Biochemist: The target is a Bet v I/Major latex protein domain-containing protein from Oryza, possibly just one domain of it, and the binder is a 67-residue minibinder.

Target: MEYMRRFHRHEIGSNQCNSFIAKHVRAPLQNVWSLVRRFDQPQIYKPFVRKCVMRGNVETGSVREIIVQSGLPATRSIERLEFLDDNEYILRGKFIGGDHMLKVIDGQPGTVVIESFVVDIPEENTKEDICYFVENLLRCNLRTLADVSEESLASPC

Starting binder: ENFKKIKSKEEAKELFKKILRKAKKIQERNGGDSEEDREILASLFYFAYFIYLLYFKDFGLEFELNQ

Predicted starting complex, target first:
């Protein structure tokens, strides 16, 4: 909660929006975190990521280049890992125009994943539309994370 | 569906808005609670994300990474 309040309470610039999404996942915390923490492999639960290129280890300061596949020529996105805490289960990433943070907590039972964001509002767009878009995009990602986490649990040996 | 037709920033802006309108309409009908509706919504938001990256972020970002 403290980290969510910190991120959620970010000083919002005149043309930015922020919000958060929470998802309950029916898998143990360590299983879920093992996927969330892979800053170098977002494609594990983000199906539109075709390829991720990252130099060096997964650590604060690392930069990933994401190649997004949609049936058109690939589009690139660049993110920097700002904070990774394996004891508190926190990951924060920054990209051009915003940042986001994930926190994983014990769900008792299962796991709760919380993702918050702050993004710039592009010209000729509204705060309402961008918040709507980002909230629902994150909801889709977290649904896929839950599916993958729960499938891994169903077939562990 | 109209991916091959995105030829300008203006076309991307209009398509982005159309996708969001369609998603809102689906969410308002039946509460968007069917598994079919959820899959359609996911596809729309992932497509909107692609347009967002293509259009609302400057392609110049690539050369800065190679600095």
């Amino acid at each position: 909660m403290e980290y969510m309040r910190r991120f959620h309470r970010h000083e919002i610039g005149s043309n930015q929006c922020n919000s958060f999404i929470a998802k309950h996942v029916r898998a143990p915390l360590q299983n879920v975190w093992s996927l969330v923490r892979r800053f170098d492999q977002p494609q594990i639960y983000k199906p539109f990521v075709r390829k991720c290129v990252m130099r060096g280890n997964v650590e604060t300061g690392s930069v990933r280049e994401i190649i997004v596949q949609s049936g058109l020529p690939a589009t690139r996105s660049i993110e920097r890992l700002e904070f990774l805490d394996d004891n508190e289960y926190i990951l924060r990433g920054k990209f051009i125009g915003g940042d986001h943070m994930l926190k994983v907590i014990d769900g008792q039972p299962g796991t709760v994943v919380i993702e918050s964001f702050v993004v710039d509002i592009p010209e000729e767009n509204t705060k309402e539309d961008i918040c709507y878009f980002v909230e629902n995009l994150l909801r889709c990602n977290l649904r896929t994370l839950a599916d993958v986490s729960e499938e891994s649990l169903a077939s562990p040996c | 569906e109209n991916f091959k037709k995105i030829k300008s920033k203006e076309e991307a802006k209009e398509l982005f808005k159309k996708i969001l309108r369609k998603a809102k309409k689906i969410q308002e009908r039946n509460g968007g609670d069917s598994e079919e509706d959820r899959e359609i919504l996911a596809s729309l938001f992932y497509f909107a994300y692609f347009i967002y990256l293509l259009y609302f972020k400057d392609f110049g970002l690539e050369f800065e990474l190679n600095q």

Where is the site?

Structural biologist: It spans a target helix bearing Tyr132, Phe133 and Leu137, strand residues such as Val68, and neighbouring loops. All structures and binding effects here come from computation rather than experiment. Each mutant is compared with the template, the best binder so far.

Biochemist: Is the binder mutant Phe45→Ser/Lys57→Tyr stronger or weaker than the starting template?

Structural biologist: Much weaker, by prediction. Phe45 lies against target Tyr132 and Asn136, and Lys57 against target Ile96, but the mutant cannot be placed reliably. Losing the aromatic ring could be costly, though the two substitutions cannot be separated.

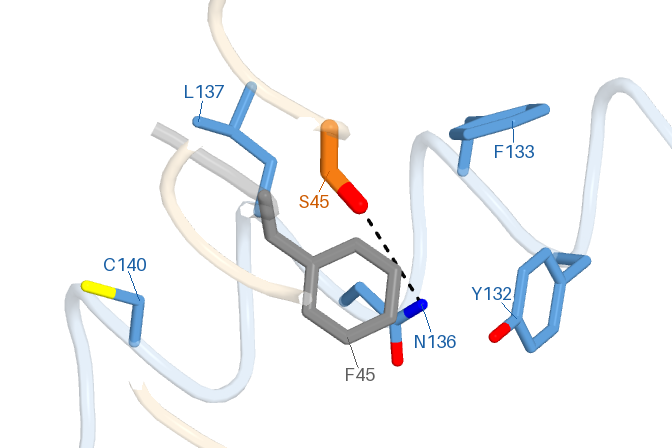
Phe45→Ser near target Tyr132, Phe133 and Asn136, with the old side chain gray, the new one orange and target residues blue. Dashes in these pictures mark polar contacts in a single prediction; the description keeps to bonds found in a majority of the models.

Biochemist: Is Tyr46→His/Phe63→Tyr favourable for binding?

Structural biologist: It is predicted to be favourable. In the binder's second helix, Tyr46 touches target Pro47, Phe48, Leu137 and Cys140 and hydrogen-bonds to Asn141. The smaller histidine keeps only Phe48, while binder Phe50 gains target Gln69. Position 63 has no steady contact either way. These contacts don't explain the gain, but the pair becomes the template.

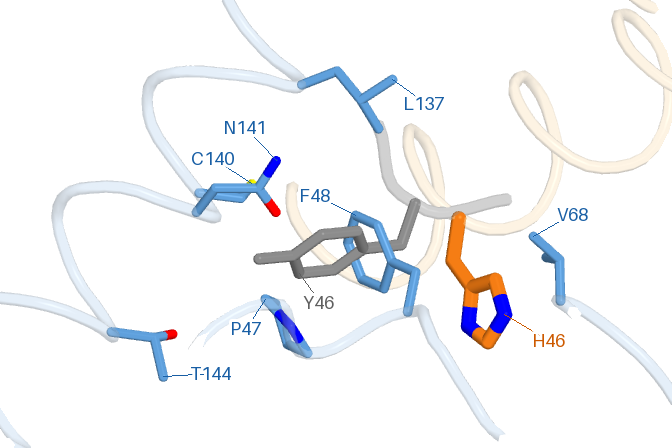
Tyr46→His near target Phe48, Leu137, Cys140 and Asn141.

Biochemist: Would Tyr52→Ile/Phe59→Asn be preferred over that template?

Structural biologist: No, the template is expected to bind far better. Isoleucine still meets target Phe133, and position 59 only grazes target Ile96 before and after. Two aromatic rings disappear, but the contacts reveal no cause.

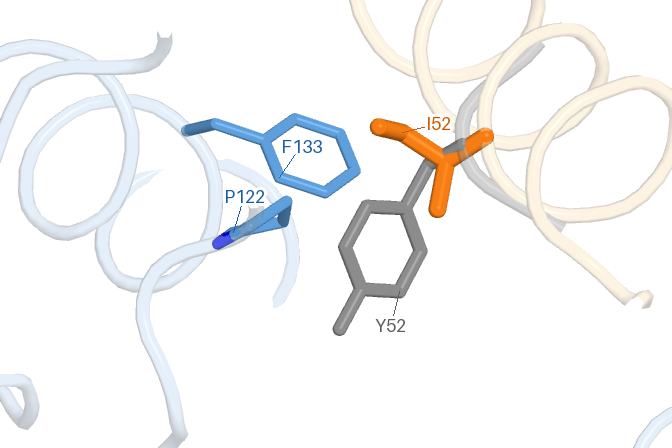
Tyr52→Ile beside target Pro122 and Phe133.

Biochemist: Would Ala23→Leu mature affinity?

Structural biologist: No, it sharply erodes predicted affinity. Ala23, in the binder's first helix, rests against target Tyr132. Leucine keeps that contact and adds a backbone hydrogen bond, but binder His46 and Phe50 change their contacts around target Gln69 and Ser70. The extra bulk may disturb how the binder sits.

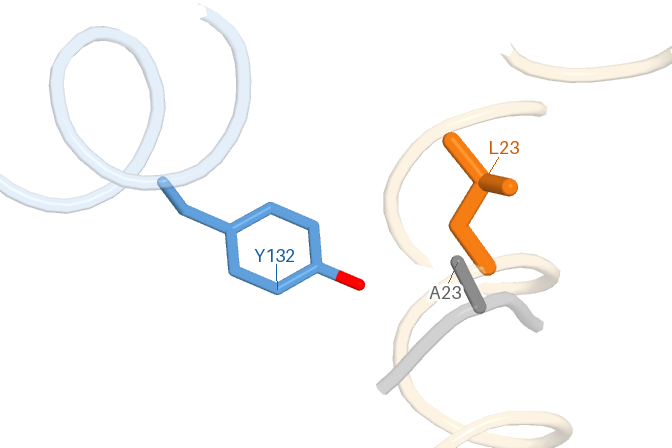
Ala23→Leu beside target Tyr132.

Biochemist: Would Leu61→Gly outcompete the template?

Structural biologist: It is predicted to lose. Leu61, in the binder's third helix, touches target Ile96. Glycine gives up that hydrophobic contact and may loosen the helix too.

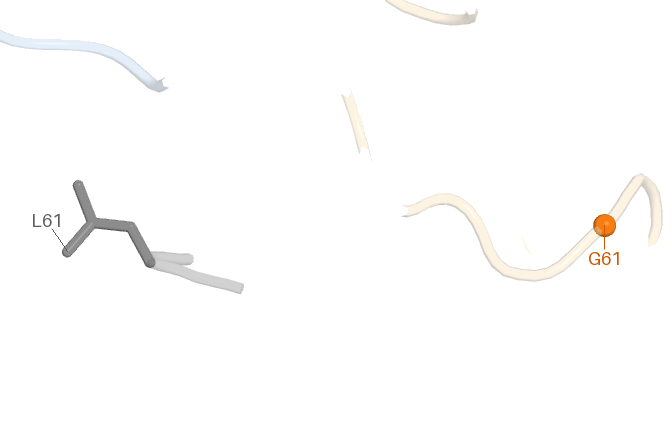
Leu61→Gly, with the old binder laid onto the new pose and no target residue close enough to draw.

Biochemist: Does Lys17→Asn make a stronger or weaker binder?

Structural biologist: Weaker, in the model. Lys17 only skims target Glu124 and Asp129, and asparagine skims just Asp129. Binder Lys13 also loses its salt bridge to Glu124. Positive charge probably suits this acidic patch even without close contact.

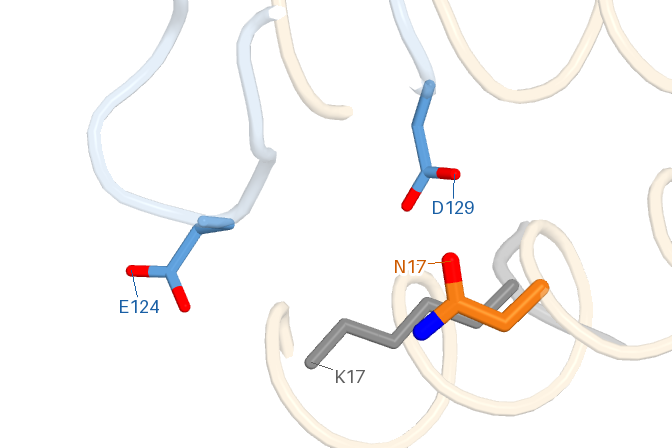
Lys17→Asn near target Glu124 and Asp129.

Biochemist: Is Lys57→Gln favourable or unfavourable?

Structural biologist: Neither; it is predicted to be neutral. Both side chains lie against target Ile96 from a binder loop, and glutamine adds a hydrogen bond to its backbone. The charge seems dispensable, and the template keeps its lysine.

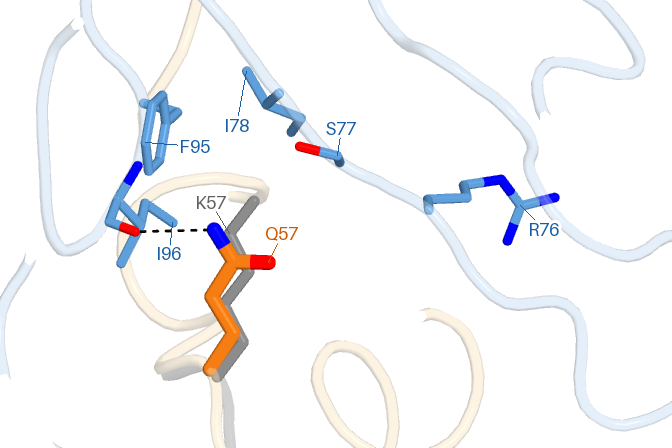
Lys57→Gln near target Phe95 and Ile96.

Biochemist: Would Ala23→Val be preferred?

Structural biologist: No, the template is modelled as binding far better. Alanine's contact with target Tyr132 gives way to an uncertain binding arrangement. Together with leucine, this suggests room for only a small side chain, and valine's branching also suits helices poorly.

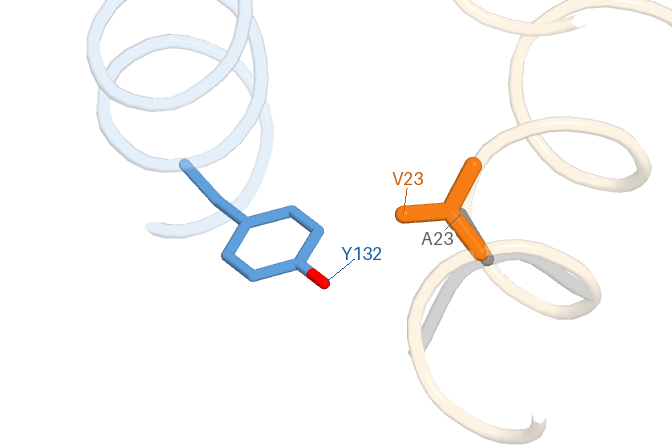
Ala23→Val beside target Tyr132.

Biochemist: Is Tyr49→Phe affinity-maturing?

Structural biologist: No, computed affinity falls. Tyr49 sits among target Phe48, Val68, Phe133 and Leu137, and phenylalanine keeps all but Phe48. Only the hydroxyl is removed, so it may help seat the ring, although no hydrogen bond is evident.

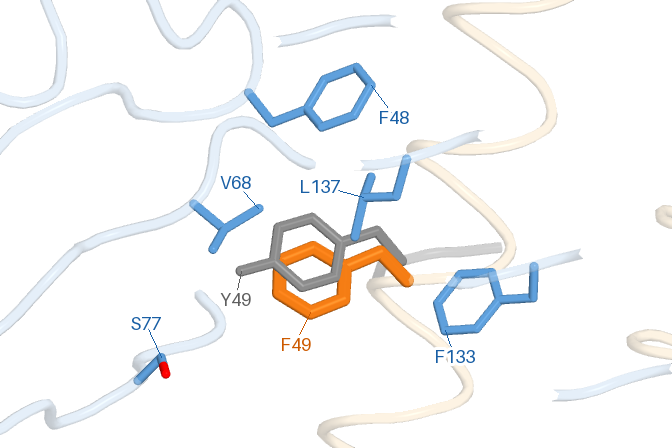
Tyr49→Phe among target Phe48, Val68, Phe133 and Leu137.

Biochemist: Would Tyr49→Lys/Tyr52→Met outcompete the template?

Structural biologist: It is expected to lose heavily. Lys49 keeps target Phe133 and Leu137 but loses Phe48 and Val68, while Met52 keeps Phe133 and adds Pro122. A charge in such hydrophobic surroundings is probably costly, but either substitution could contribute.

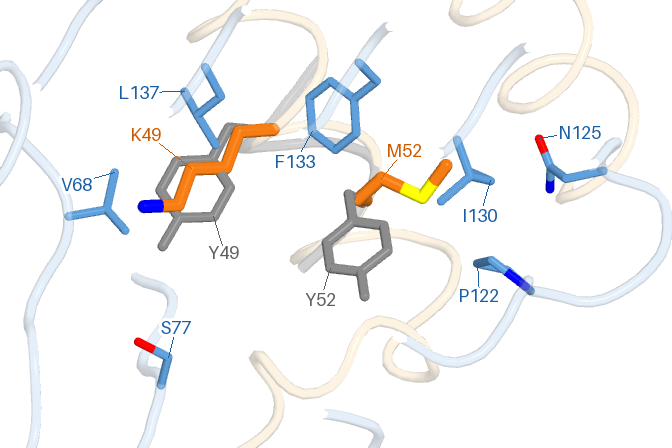
Tyr49→Lys/Tyr52→Met near target Val68, Pro122, Phe133 and Leu137.

Biochemist: Is Phe56→Glu stronger or weaker?

Structural biologist: Far weaker, according to the prediction. Both residues touch target Pro122, but a carboxylate is a poor replacement for an aromatic face against proline. The target's neighbouring Glu123 and Glu124 may also repel it.

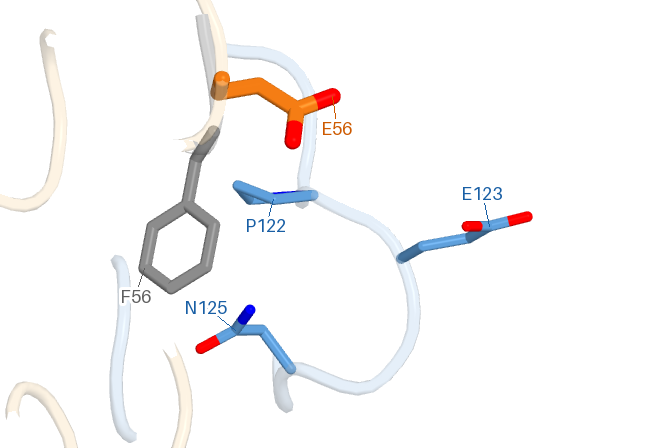
Phe56→Glu near target Pro122, Glu123 and Asn125.

Biochemist: Does Leu53→Phe favour binding?

Structural biologist: No, it is computed to be unfavourable. Leucine meets target Val68, and phenylalanine additionally reaches Thr75, Arg76 and Ser77. The ring may crowd the strand rather than fit it.

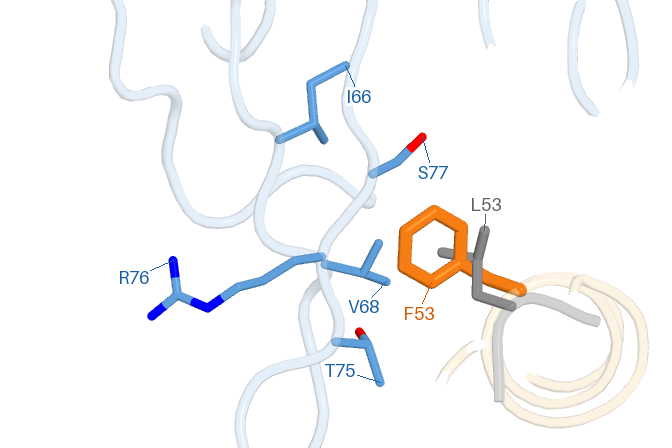
Leu53→Phe near target Val68, Thr75, Arg76 and Ser77.

Biochemist: Would Arg38→Trp be preferred over the template?

Structural biologist: No, neither is predicted to bind better. Arg38 lies against the like-charged target Arg143. Tryptophan removes that pairing, keeps the contact and adds target Cys140, yet brings no clear benefit. Arginine stays.

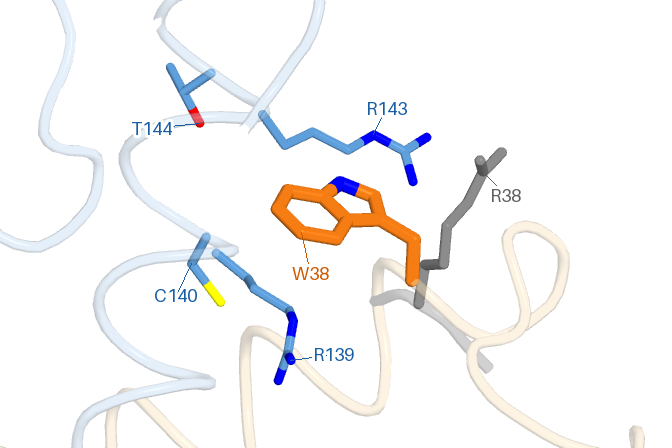
Arg38→Trp beside target Cys140 and Arg143.

Biochemist: Would His46→Tyr/Lys57→Phe mature affinity?

Structural biologist: No, modelled affinity drops. Tyr46 regains its broad contacts and its hydrogen bond to target Asn141, but binder Tyr49 loses target Phe48 and binder Leu53 loses target Val68. Phe57 only brushes target Ile96. Tyrosine may displace its neighbours, though the second substitution clouds that reading.

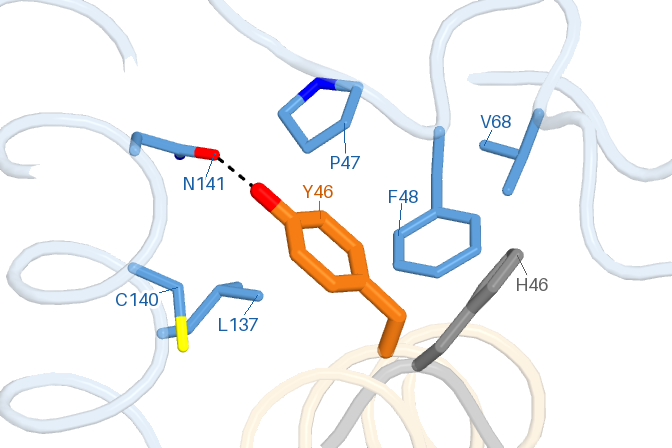
His46→Tyr near target Phe48, Leu137, Cys140 and Asn141.

Biochemist: Would Leu53→Tyr win a competition with the template?

Structural biologist: It is predicted to lose by a wide margin. The side chain trades target Val68 for Ser77, and the binder shifts position. As with phenylalanine, an aromatic ring seems too large here, and the hydroxyl may worsen the fit.

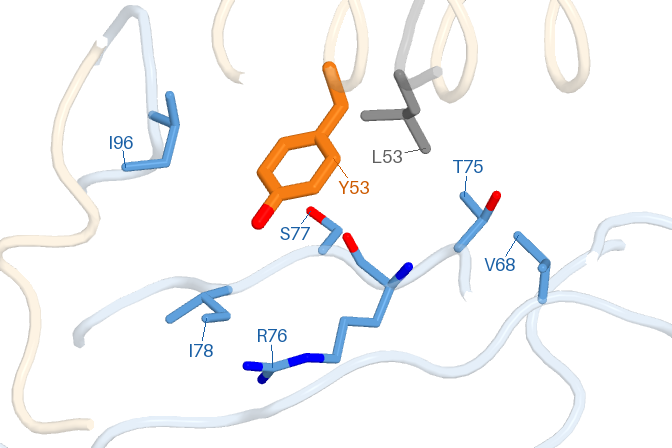
Leu53→Tyr near target Val68 and Ser77.

Biochemist: Is Tyr52→Gln a stronger or weaker binder?

Structural biologist: Weaker, as modelled. Glutamine still touches target Phe133 and gains a hydrogen bond to Asn125, but the binder moves. All three replacements of Tyr52 fit a preference for an aromatic partner to Phe133, though only this one comes alone.

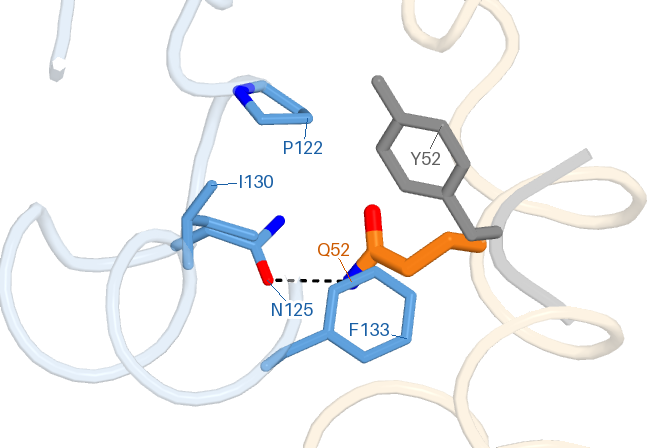
Tyr52→Gln near target Asn125 and Phe133.

Biochemist: Is His46→Ser/Leu54→Ile favourable?

Structural biologist: The prediction is unfavourable. Serine keeps target Phe48 and hydrogen-bonds to the backbone of Gln69. Leu54 touches target Pro73 and Thr75, whereas isoleucine has no steady contact. That loss may matter, but neither substitution is isolated.

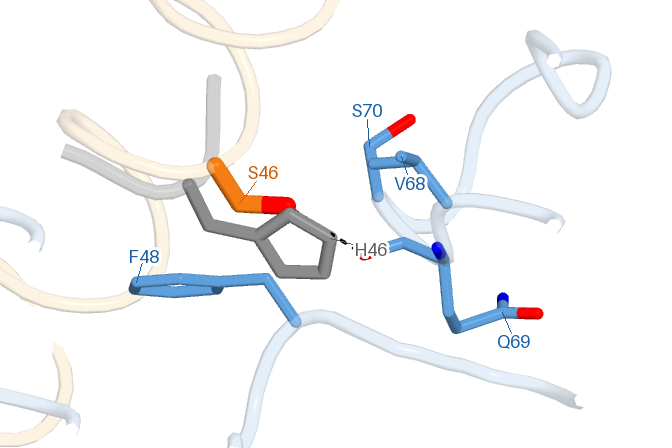
His46→Ser near target Phe48 and Gln69.

Biochemist: Would Leu65→Met be preferred?

Structural biologist: No, the two are expected to bind about equally. Neither side chain makes lasting target contact from the binder's third helix, so a conservative swap plausibly changes little. Leucine stays.

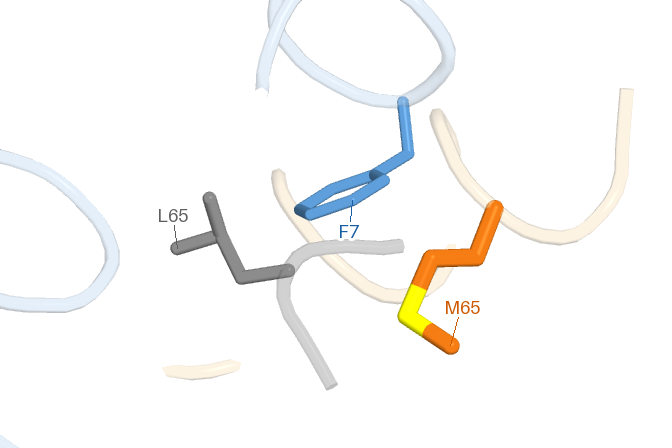
Leu65→Met near target Phe7, with the old binder laid onto the new pose.

Biochemist: Is Phe50→Val affinity-maturing?

Structural biologist: Yes, predicted affinity improves. Phenylalanine touches target Gln69 and Thr75, whereas valine sits against Ser70. Binder Phe3 gains target Ser70, binder Lys4 gains target Leu72, and binder Phe45 gains target Cys140. The smaller side chain may let the binder settle closer to this loop. It becomes the template.

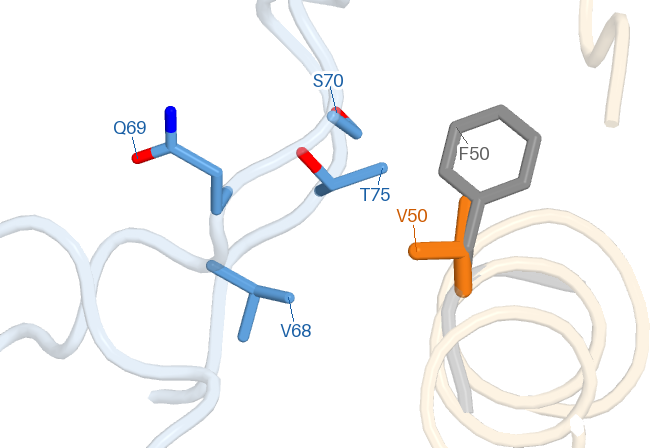
Phe50→Val near target Gln69, Ser70 and Thr75.

Biochemist: Which design is best overall?

Structural biologist: The one carrying Tyr46→His/Phe50→Val/Phe63→Tyr. It is predicted to bind far better than the start, with a confidently modelled interface.

Final binder: ENFKKIKSKEEAKELFKKILRKAKKIQERNGGDSEEDREILASLFHFAYVIYLLYFKDFGLEYELNQ

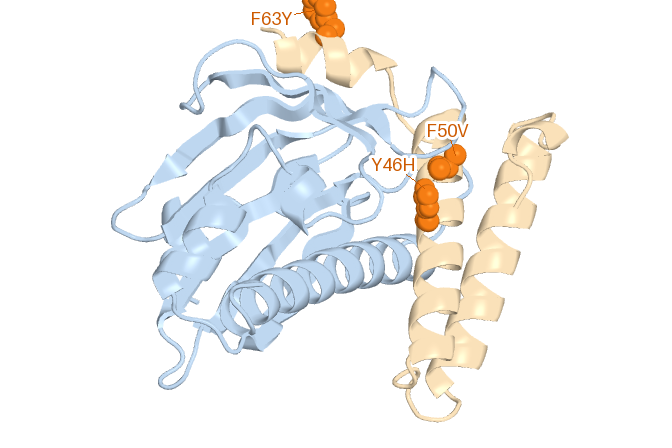
The final complex, with the target pale blue, the binder pale orange and side chains that differ from the start as orange spheres.

Biochemist: So what does this target want from a binder?

Structural biologist: The predictions favour a hydrophobic surface around target Tyr132 and Phe133, supplied by binder Phe16, Leu20, Phe45, Ala48, Tyr49 and Tyr52, with a small alanine at 23. Single substitutions support tyrosine at 49 and 52, phenylalanine at 56 against target Pro122, and leucine at 61.

Facing target Val68 and the adjoining loop, they favour moderate size: valine at binder position 50, leucine at 53 and, less certainly, histidine at 46. Binder Lys17 appears to suit the target's acidic patch, where binder Lys24 forms salt bridges to Glu128 and Asp129 in the final model. Binder positions 38, 57 and 65 tolerate the single substitutions tried.

The predictions argue against bulk at 23, aromatic rings at 53, negative charge at 56 and probably positive charge at 49. Extra contacts or hydrogen bonds alone do not improve predicted binding; fit appears to matter more.